# A nanobody against the ribonuclease P protein component

The target was the ribonuclease P protein component from Mycoplasmatota.

Target sequence: MKKRFRVKKSEQIEKIVHTRKMVKNPYFRLYKRENHDLPHFRFAVSVSKKYGKAHERNKVKRQIRAIVAAQTIRKSIDFLIVVSPQTKSLSFAAMQEALCSLLARHNIIEVS

Starting nanobody, numbered sequentially like the target: EVQLVESGGGLVQAGGSLRLSCVASGITIDDDIMAWYRQPPGNERDWVATILIDRTLYADSVKGRFTVSRDNAKNTLYLQMNSLEPEDTATYYCWDKDAKIWGQGTLVTVSS

Predicted complex (target, then binder):
């Protein structure tokens, strides 16, 4: 995933989590804000230390970035994906289904 | 009943330190996105710090001086405030973004 699609600054992440509306399932929590000045989307991934060791947390971040990269994401949004420790039990296909379900529910992906 | 109760506020001289506590009851704050806000006298509520499950975020005005932390065993969020300045004078509020509840606030007064 290219760096221009990643939210890194603390203030920008705080703006995403300042929203009072979130969607969730047992595996993910998903926060979204509109960013009308942005010509594309951006996102961040947050993984609990309870998920596993550092290399395991980095692996799931890479998997989530791959899932997001495969989707048609609406422009001008910033979003945060919070990963529950329960997600460690999922296959990649199950992880993709659980995450894409939330992306659709929060109107982040385009249905085409 | 679900509550957040702040404590640890008081009067302190400039350059001093205080530690604020936010004790949760009726909910478990483990893995919740939580924040500290402050309301200076006669002003709007300003963001101070946020704790995610894998990182902490700080407003520029407090970065390097304030530290947010969480003790899951005590179900308590903390704000360590060092090198206090008169501009830090405010009522400090604890916020659980996932449970959508505010604490009642604790007053911090920093004298010059």
């Amino acid at each position: 995933m290219k760096k221009r699609f990643r939210v890194k600054k603390s203030e920008q992440i705080e703006k995403i989590v300042h929203t009072r509306k979130m969607v969730k399932n047992p595996y993910f929590r998903l926060y979204k804000r509109e960013n009308h000045d942005l010509p594309h989307f951006r996102f961040a991934v947050s993984v609990s230390k309870k998920y596993g060791k550092a290399h395991e947390r980095n692996k799931v971040k890479r998997q989530i970035r791959a899932i997001v990269a495969a989707q048609t994401i609406r422009k001008s949004i910033d979003f945060l994906i919070v990963v529950s420790p329960q997600t460690k039990s999922l296959s990649f296909a199950a992880m993709q289904e659980a995450l894409c379900s939330l992306l659709a529910r929060h109107n982040i992906i385009e249905v085409s | 009943e679900v509550q957040l109760v702040e404590s640890g506020g008081g009067l302190v001289q400039a350059g001093g330190s205080l530690r604020l506590s936010c004790v949760a009851s009726g909910i478990t704050i483990d893995d919740d996105i939580m924040a500290w806000y402050r309301q200076p006298p006669g002003n709007e509520r300003d963001w101070v710090a946020t704790i995610l499950i894998d990182r902490t975020l700080y407003a520029d005005s407090v970065k390097g001086r304030f530290t947010v932390s969480r003790d899951n065993a005590k179900n308590t969020l903390y704000l360590q405030m060092n090198s206090l300045e008169p501009e830090d004078t405010a009522t400090y509020y604890c916020w659980d973004k996932d449970a959508k509840i505010w604490g009642q606030g604790t007053l911090v007064t920093v004298s010059s």

All structures and outcomes here were computed, and none was confirmed by experiment.

## CDR1 and CDR2

The first mutant changed binder Asp30 to Gln, in CDR1, where the aspartate formed a salt bridge with target Lys50. Set against the running best, at this point the starting design, its predicted binding was indistinguishable. Gln30 still rested against the lysine, which suggested that the charge pair contributed little. The mutation was not kept.

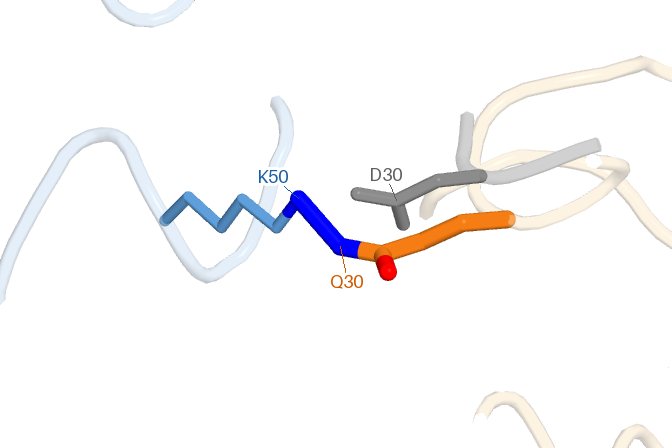
Asp30 to Gln beside target Lys50, with the old side chain gray, the new one orange and target residues blue. Each close-up shows one of several predicted models, with close polar atoms joined by dashes; only those that persist from model to model count as bonds in the text.

The next mutant combined Asp54 to Asn in CDR2 with Lys100 to Gln in CDR3. Binder Asp54 had hydrogen-bonded to target Ser46 and the backbone of Val47, and binder Lys100 to the backbone of target Arg20. Per the model, binding moved downward from the running best. The mutant could not be placed reliably on the target. Removing the charges may have weakened those hydrogen bonds, but neither mutation could be blamed individually.

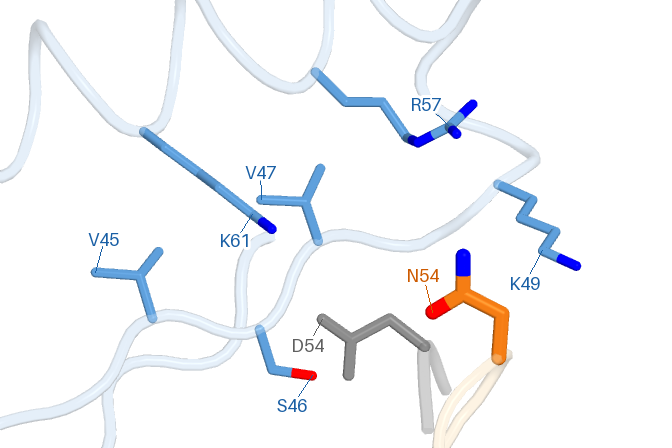
Asp54 to Asn, laid onto the earlier design's pose, near target Ser46, Val47 and Lys61.

Binder Leu52 to Val shortened a CDR2 side chain that grazed target Ile13, Val17 and Ser46. This mutant was classed as lowering predicted affinity. Its position on the target was also uncertain, so any explanation was tentative: leucine may have filled a largely nonpolar space that valine could not.

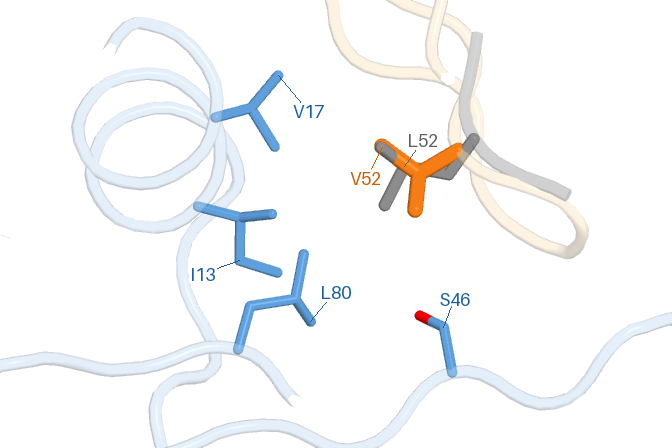
Leu52 to Val among target Ile13, Val17, Ser46 and Leu80.

## CDR3 and CDR1 near target Val17 and Arg29

Binder Asp98 to Gln altered a CDR3 residue that formed a salt bridge with target Arg29 and a hydrogen bond with target Tyr31. Following this mutation, the target was expected to be bound about as well as by the running best. No dependable pose emerged, so it was unclear whether glutamine preserved any polar contact. Asp98 stayed.

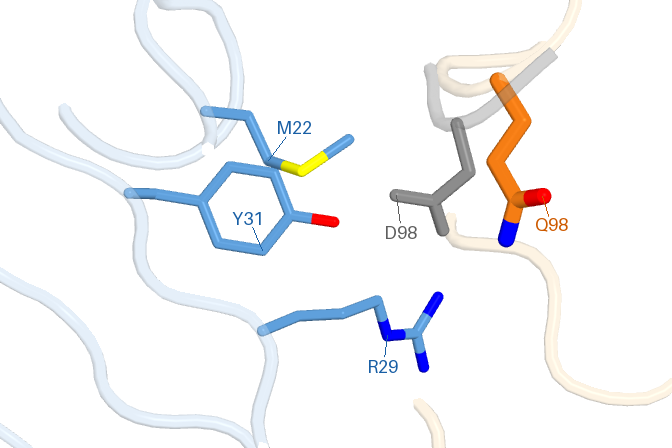
Asp98 to Gln near target Met22, Arg29 and Tyr31.

Binder Lys97 to Tyr changed the neighboring residue, which lay against target Val17. Its predicted effect on binding was null. Tyr97 touched target Val17 and His18 and hydrogen-bonded to target Glu14, while binder Asp31 lost its salt bridge with target Lys50. The added contacts brought no net gain, and the starting design remained the running best.

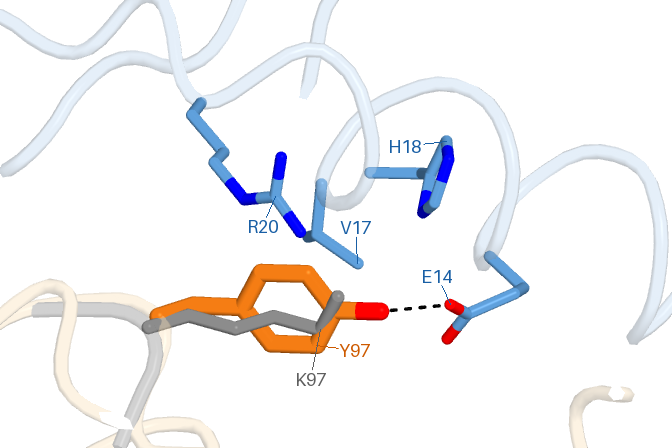
Lys97 to Tyr near target Glu14, Val17, His18 and Arg20.

Binder Lys97 to Ala instead cut the side chain lying on target Val17 back to a methyl group. In the prediction, this mutant performed far better than the running best, and it took over that role. Ala97 only brushed the valine. Binder Lys100 settled against target Arg20, while binder Trp47 and Thr50 lost their hydrogen bonds to target Glu14. Tyrosine had also removed the positive charge, without benefit, so the likelier explanation was size: a small residue may have let CDR3 sit more comfortably against the target.

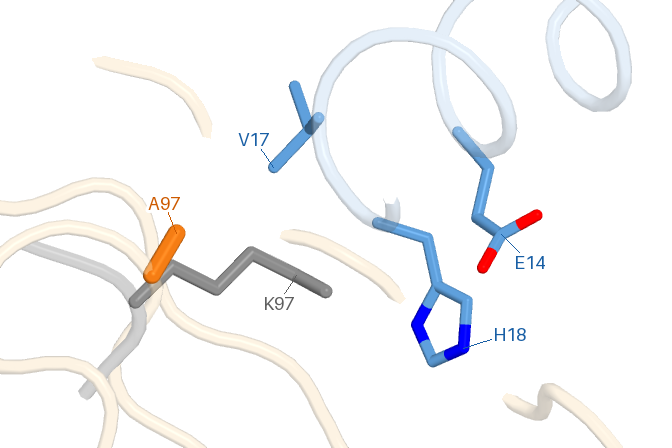
Lys97 to Ala near target Glu14, Val17 and His18.

With Ala97 in place, binder Asp32 to Leu changed a CDR1 residue in marginal contact with target Arg29. Compared with the running best, its modelled binding was superior, and Leu32 was carried forward. The leucine was equally peripheral, but contacts appeared elsewhere: binder Tyr37 against target Glu14, binder Ala97 against target Tyr31, and a backbone hydrogen bond from binder Asp96 to target Arg20. The benefit was therefore probably indirect, perhaps through loop positioning.

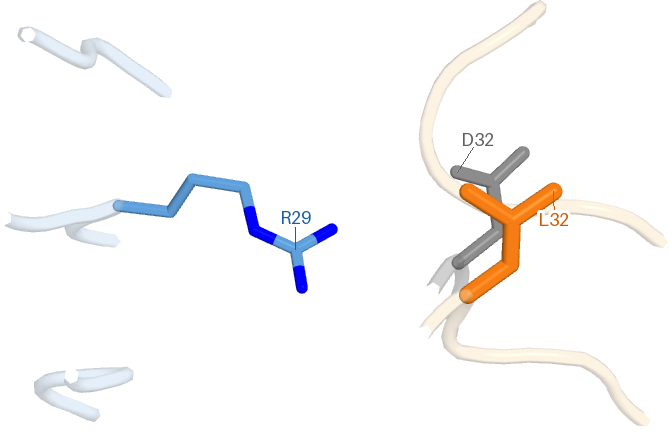
Asp32 to Leu beside target Arg29.

Binder Asp98 to Leu revisited the partner of target Arg29 and Tyr31. Relative to the running best, computed binding went down. Leu98 lost both the salt bridge and the hydrogen bond and made only a glancing contact with target Met22. Since glutamine had been tolerated, though in an earlier design and with an uncertain pose, the position seemed to need polarity more than charge.

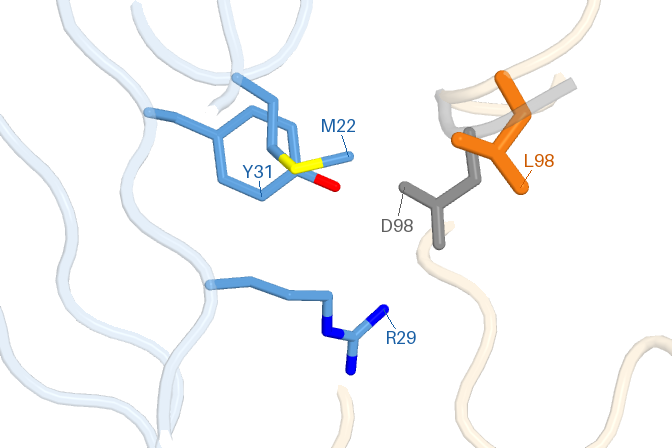
Asp98 to Leu near target Met22, Arg29 and Tyr31.

## CDR2 and the backbone contacts at target Val45 and Arg20

Leu32 to Pro was paired with Arg55 to Val. Binder Leu32 had skimmed target Arg29, and binder Arg55, in CDR2, had hydrogen-bonded to the backbone of target Val45. The mutant was rated as sharply lowering predicted affinity. Neither new residue kept a stable contact with the target, and binder Asp96 lost its bond to target Arg20, although binder Asp54 gained a salt bridge with target Lys61. Valine has no side-chain hydrogen-bond donor, and proline may have distorted CDR1; either could have contributed.

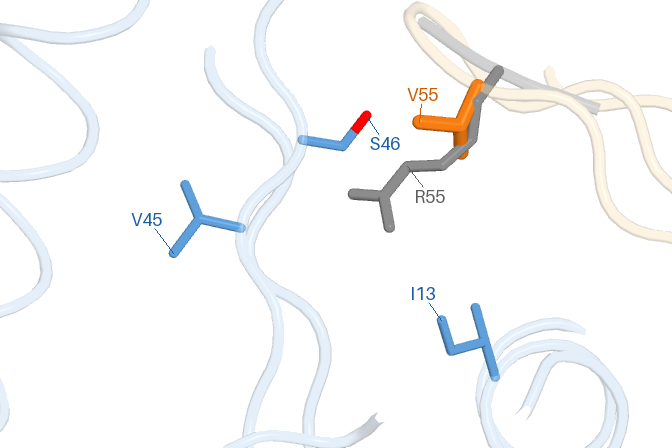
Arg55 to Val near target Ile13, Val45 and Ser46.

Ile53 to Pro in CDR2 came together with Ile101 to Leu in CDR3. Binder Ile53 had contacted target Ser46, Val47, Ser48 and Val82, while binder Ile101 made a backbone hydrogen bond to target Arg20. After these mutations, the target was predicted to be bound better than by the running best, and both were kept.

Pro53 retained only the contact with target Val82, and Leu101 preserved the backbone bond. Binder Asp54 exchanged its hydrogen bond to target Val47 for a salt bridge with target Lys61, and binder Lys100 added a backbone bond to target Arg20. Proline may have steadied CDR2, or leucine may have improved the fit of CDR3, but their effects could not be separated.

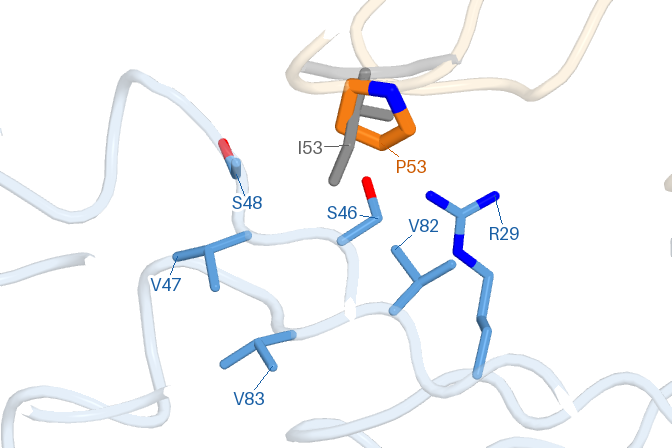
Ile53 to Pro near target Ser46, Val47, Ser48 and Val82.

Binder Tyr58 to Ala removed a CDR2 ring at a position that hardly reached target Ser10. The computed effect on binding was neutral. Alanine made the same faint contact, suggesting that the ring did little at the interface. The running best kept Tyr58.

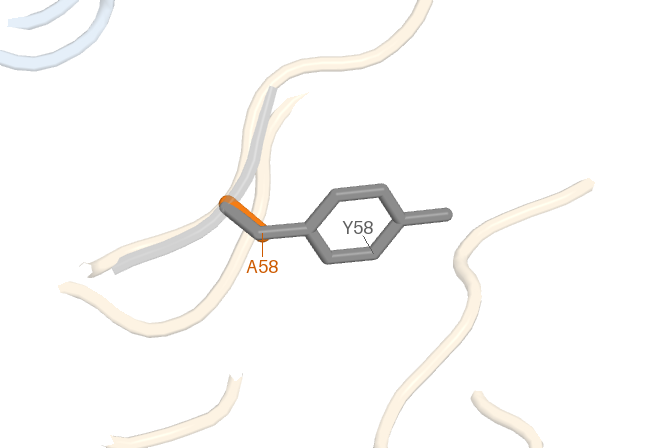
Tyr58 to Ala, with no target residue close enough to be drawn.

Binder Lys100 to Arg conserved the charge of a residue that lay along target Arg20 and bonded to it through the backbone. In the model, the mutant performed worse than the running best. Arg100 still touched the target arginine, but the backbone hydrogen bonds from binder positions 96, 100 and 101 all disappeared. The bulkier guanidinium group may have pushed this stretch of CDR3 out of alignment.

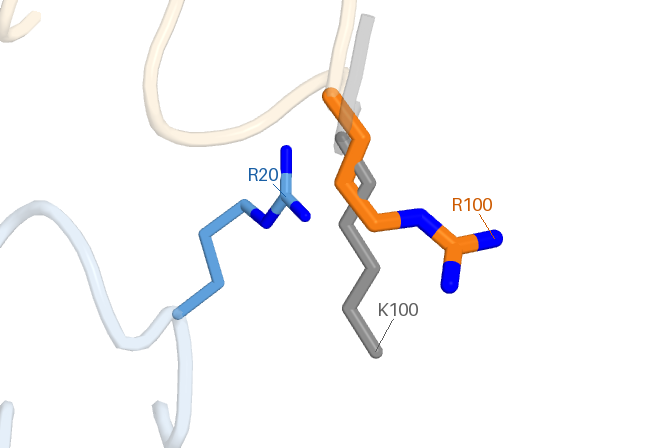
Lys100 to Arg beside target Arg20.

Leu32 to Phe was combined with Arg55 to Ile. Binder Leu32 sat at the fringe of target Arg29, while binder Arg55 bonded to the backbone of target Val45 despite the like charge of target Lys61 nearby. Against the running best, predicted binding was inferior. Phe32 remained peripheral, Ile55 made no lasting contact, and binder Asp96 and Leu101 lost their bonds to target Arg20. Both nonpolar replacements of Arg55 thus accompanied a decline, hinting that its hydrogen bond mattered, but each came with a mutation at position 32.

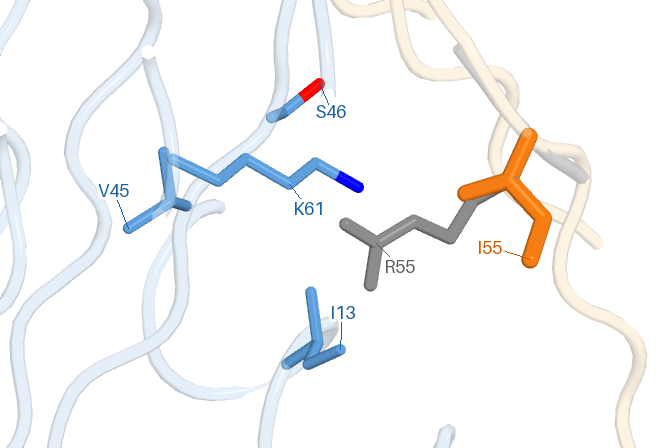
Arg55 to Ile near target Ile13, Val45, Ser46 and Lys61.

## The target helix from Ser10 to His18 and the adjoining strands

Binder Ile33 to Lys put a charge on a CDR1 residue nestled against target Val17 and Tyr31. According to the model, binding fell far below that of the running best. Lys33 kept those contacts and reached target Val82, but its positive charge lay close to target Arg29, and binder Asp31 lost its backbone bond to that arginine. Repulsion and the cost of placing a charge in a hydrophobic patch were the likely causes.

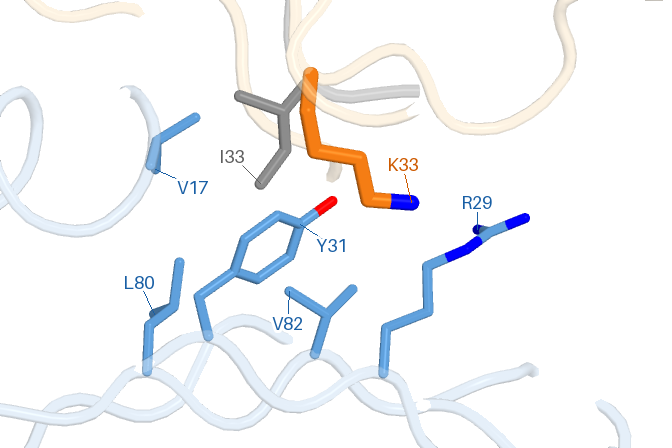
Ile33 to Lys among target Val17, Arg29, Tyr31, Leu80 and Val82.

Leu32 to Phe appeared again, now with Leu57 to Trp in CDR2. Binder Leu32 had lightly touched target Arg29, and binder Leu57 had rested on target Ser10 and Ile13. This mutant was classed as strongly reducing predicted affinity. Phe32 again added little, while Trp57 extended its contacts to target Lys8 and Lys9. Across the interface, binder Asp96 and Leu101 lost their bonds to target Arg20. The large indole may have shifted the nanobody, but the same bonds had vanished in the other Phe32 mutant, so tryptophan could not be singled out.

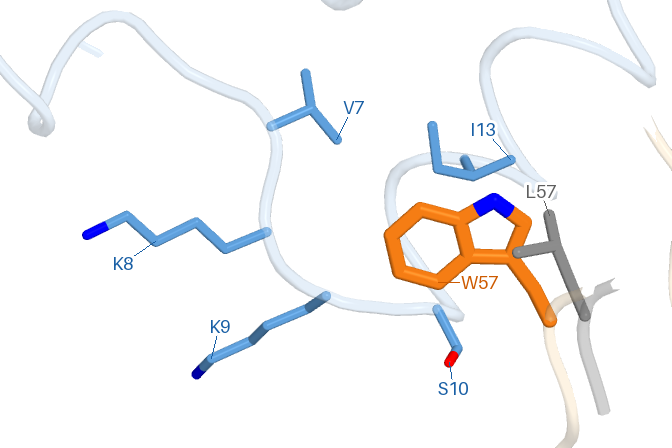
Leu57 to Trp near target Lys8, Lys9, Ser10 and Ile13.

Binder Thr50 to Tyr enlarged a CDR2 residue that only just reached target Glu14 and Val17. With this mutation, the target was expected to be bound less well than by the running best. Tyr50 pressed against both residues, but binder Tyr37 stopped packing against target Glu14, binder Trp102 left target His18, and binder Asp54 lost its salt bridge with target Lys61. The ring seemed to crowd out the contacts of other residues.

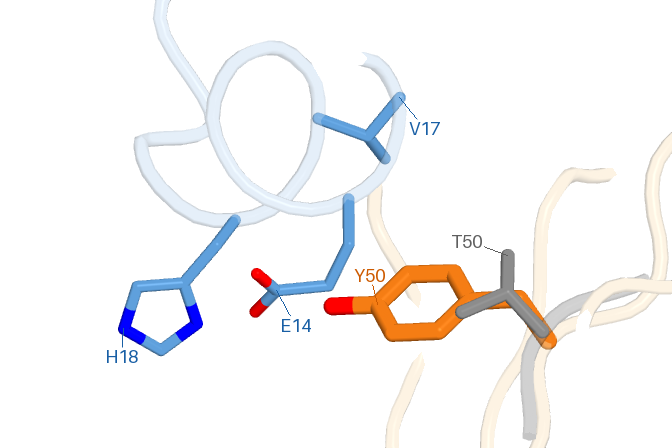
Thr50 to Tyr near target Glu14, Val17 and His18.

Binder Trp95 to Leu shrank a CDR3 side chain that spanned target Val17, His18 and Arg20. The modelled effect on binding was unfavorable. Leu95 reached only the arginine, and binder Asp96, Lys100 and Leu101 lost their backbone bonds to it. The broad indole probably both covered the end of the helix and supported the pose of CDR3.

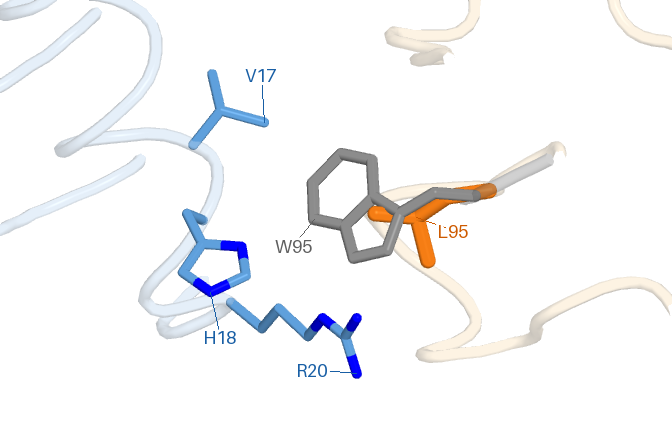
Trp95 to Leu near target Val17, His18 and Arg20.

Binder Leu52 to Asp introduced a carboxylate where leucine made light contact with target Ile13, Ser46 and Leu80. The mutant was predicted to perform far worse than the running best. Asp52 hydrogen-bonded to target Ser46, but the side chain of binder Asp54 lost its own bond to that serine, leaving a backbone bond instead. Binder Trp95 and Asp96 also lost their contacts with target Arg20. Together with the valine result, this suggested that the site needed both the reach and the nonpolar character of leucine.

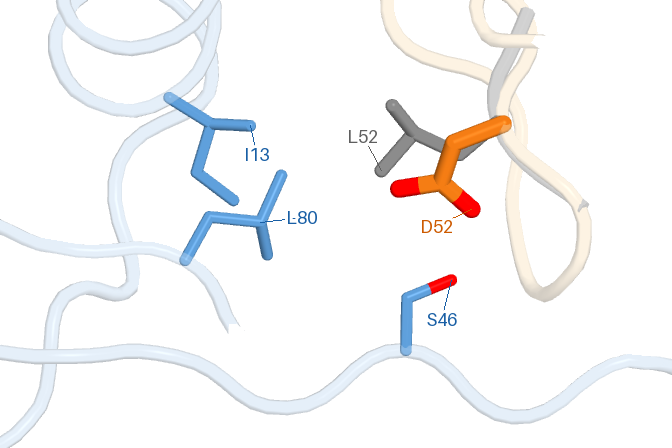
Leu52 to Asp near target Ile13, Ser46 and Leu80.

## The whole interface

The best design overall carried Asp32 to Leu, Ile53 to Pro, Lys97 to Ala and Ile101 to Leu. Its predicted binding was far better than that of the starting nanobody, and its interface was modelled with confidence.

Final sequence: EVQLVESGGGLVQAGGSLRLSCVASGITIDDLIMAWYRQPPGNERDWVATILPDRTLYADSVKGRFTVSRDNAKNTLYLQMNSLEPEDTATYYCWDADAKLWGQGTLVTVSS

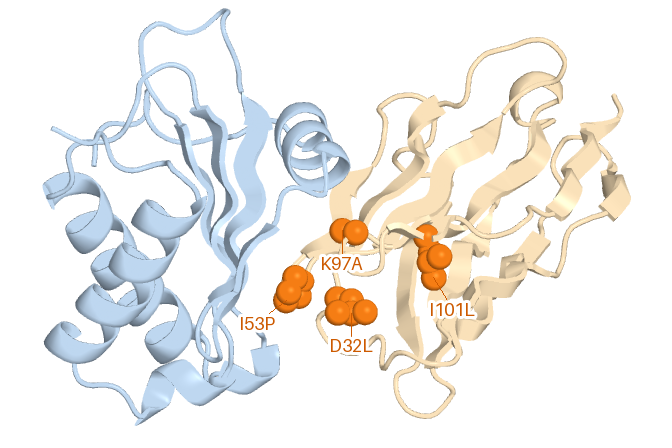
The final complex, with the target pale blue, the binder pale orange and the side chains that differ from the start as orange spheres.

The predictions favored nonpolar cover for the target's helix and adjoining strands: binder Ile33 against target Val17 and Tyr31, binder Leu52 near target Ile13 and Leu80, and binder Trp95 across target Val17, His18 and Arg20. Small residues suited binder positions 50 and 97, with Ala97 giving the largest gain. Leu32 helped, apparently indirectly, and Pro53 and Leu101 were favored as a pair. Framework Tyr37 and Trp47 also met the helix but were never varied.

Around this patch, the predictions favored a polar residue at binder position 98, facing target Arg29 and Tyr31, and lysine over arginine at position 100. Binder Asp54, facing target Ser46 and Lys61, and Arg55, facing target Val45, looked worth keeping, although neither was tested alone. Binder positions 30 and 58 tolerated the replacements tried.

The changes to avoid were a positive charge at binder position 33, a shorter or acidic side chain at 52, a large ring at 50, a smaller side chain at 95 and, less certainly, aromatic residues at 32 and 57. Many weaker predictions lost backbone hydrogen bonds between CDR3 and target Arg20, so preserving those bonds appeared more valuable than adding contacts with a larger side chain.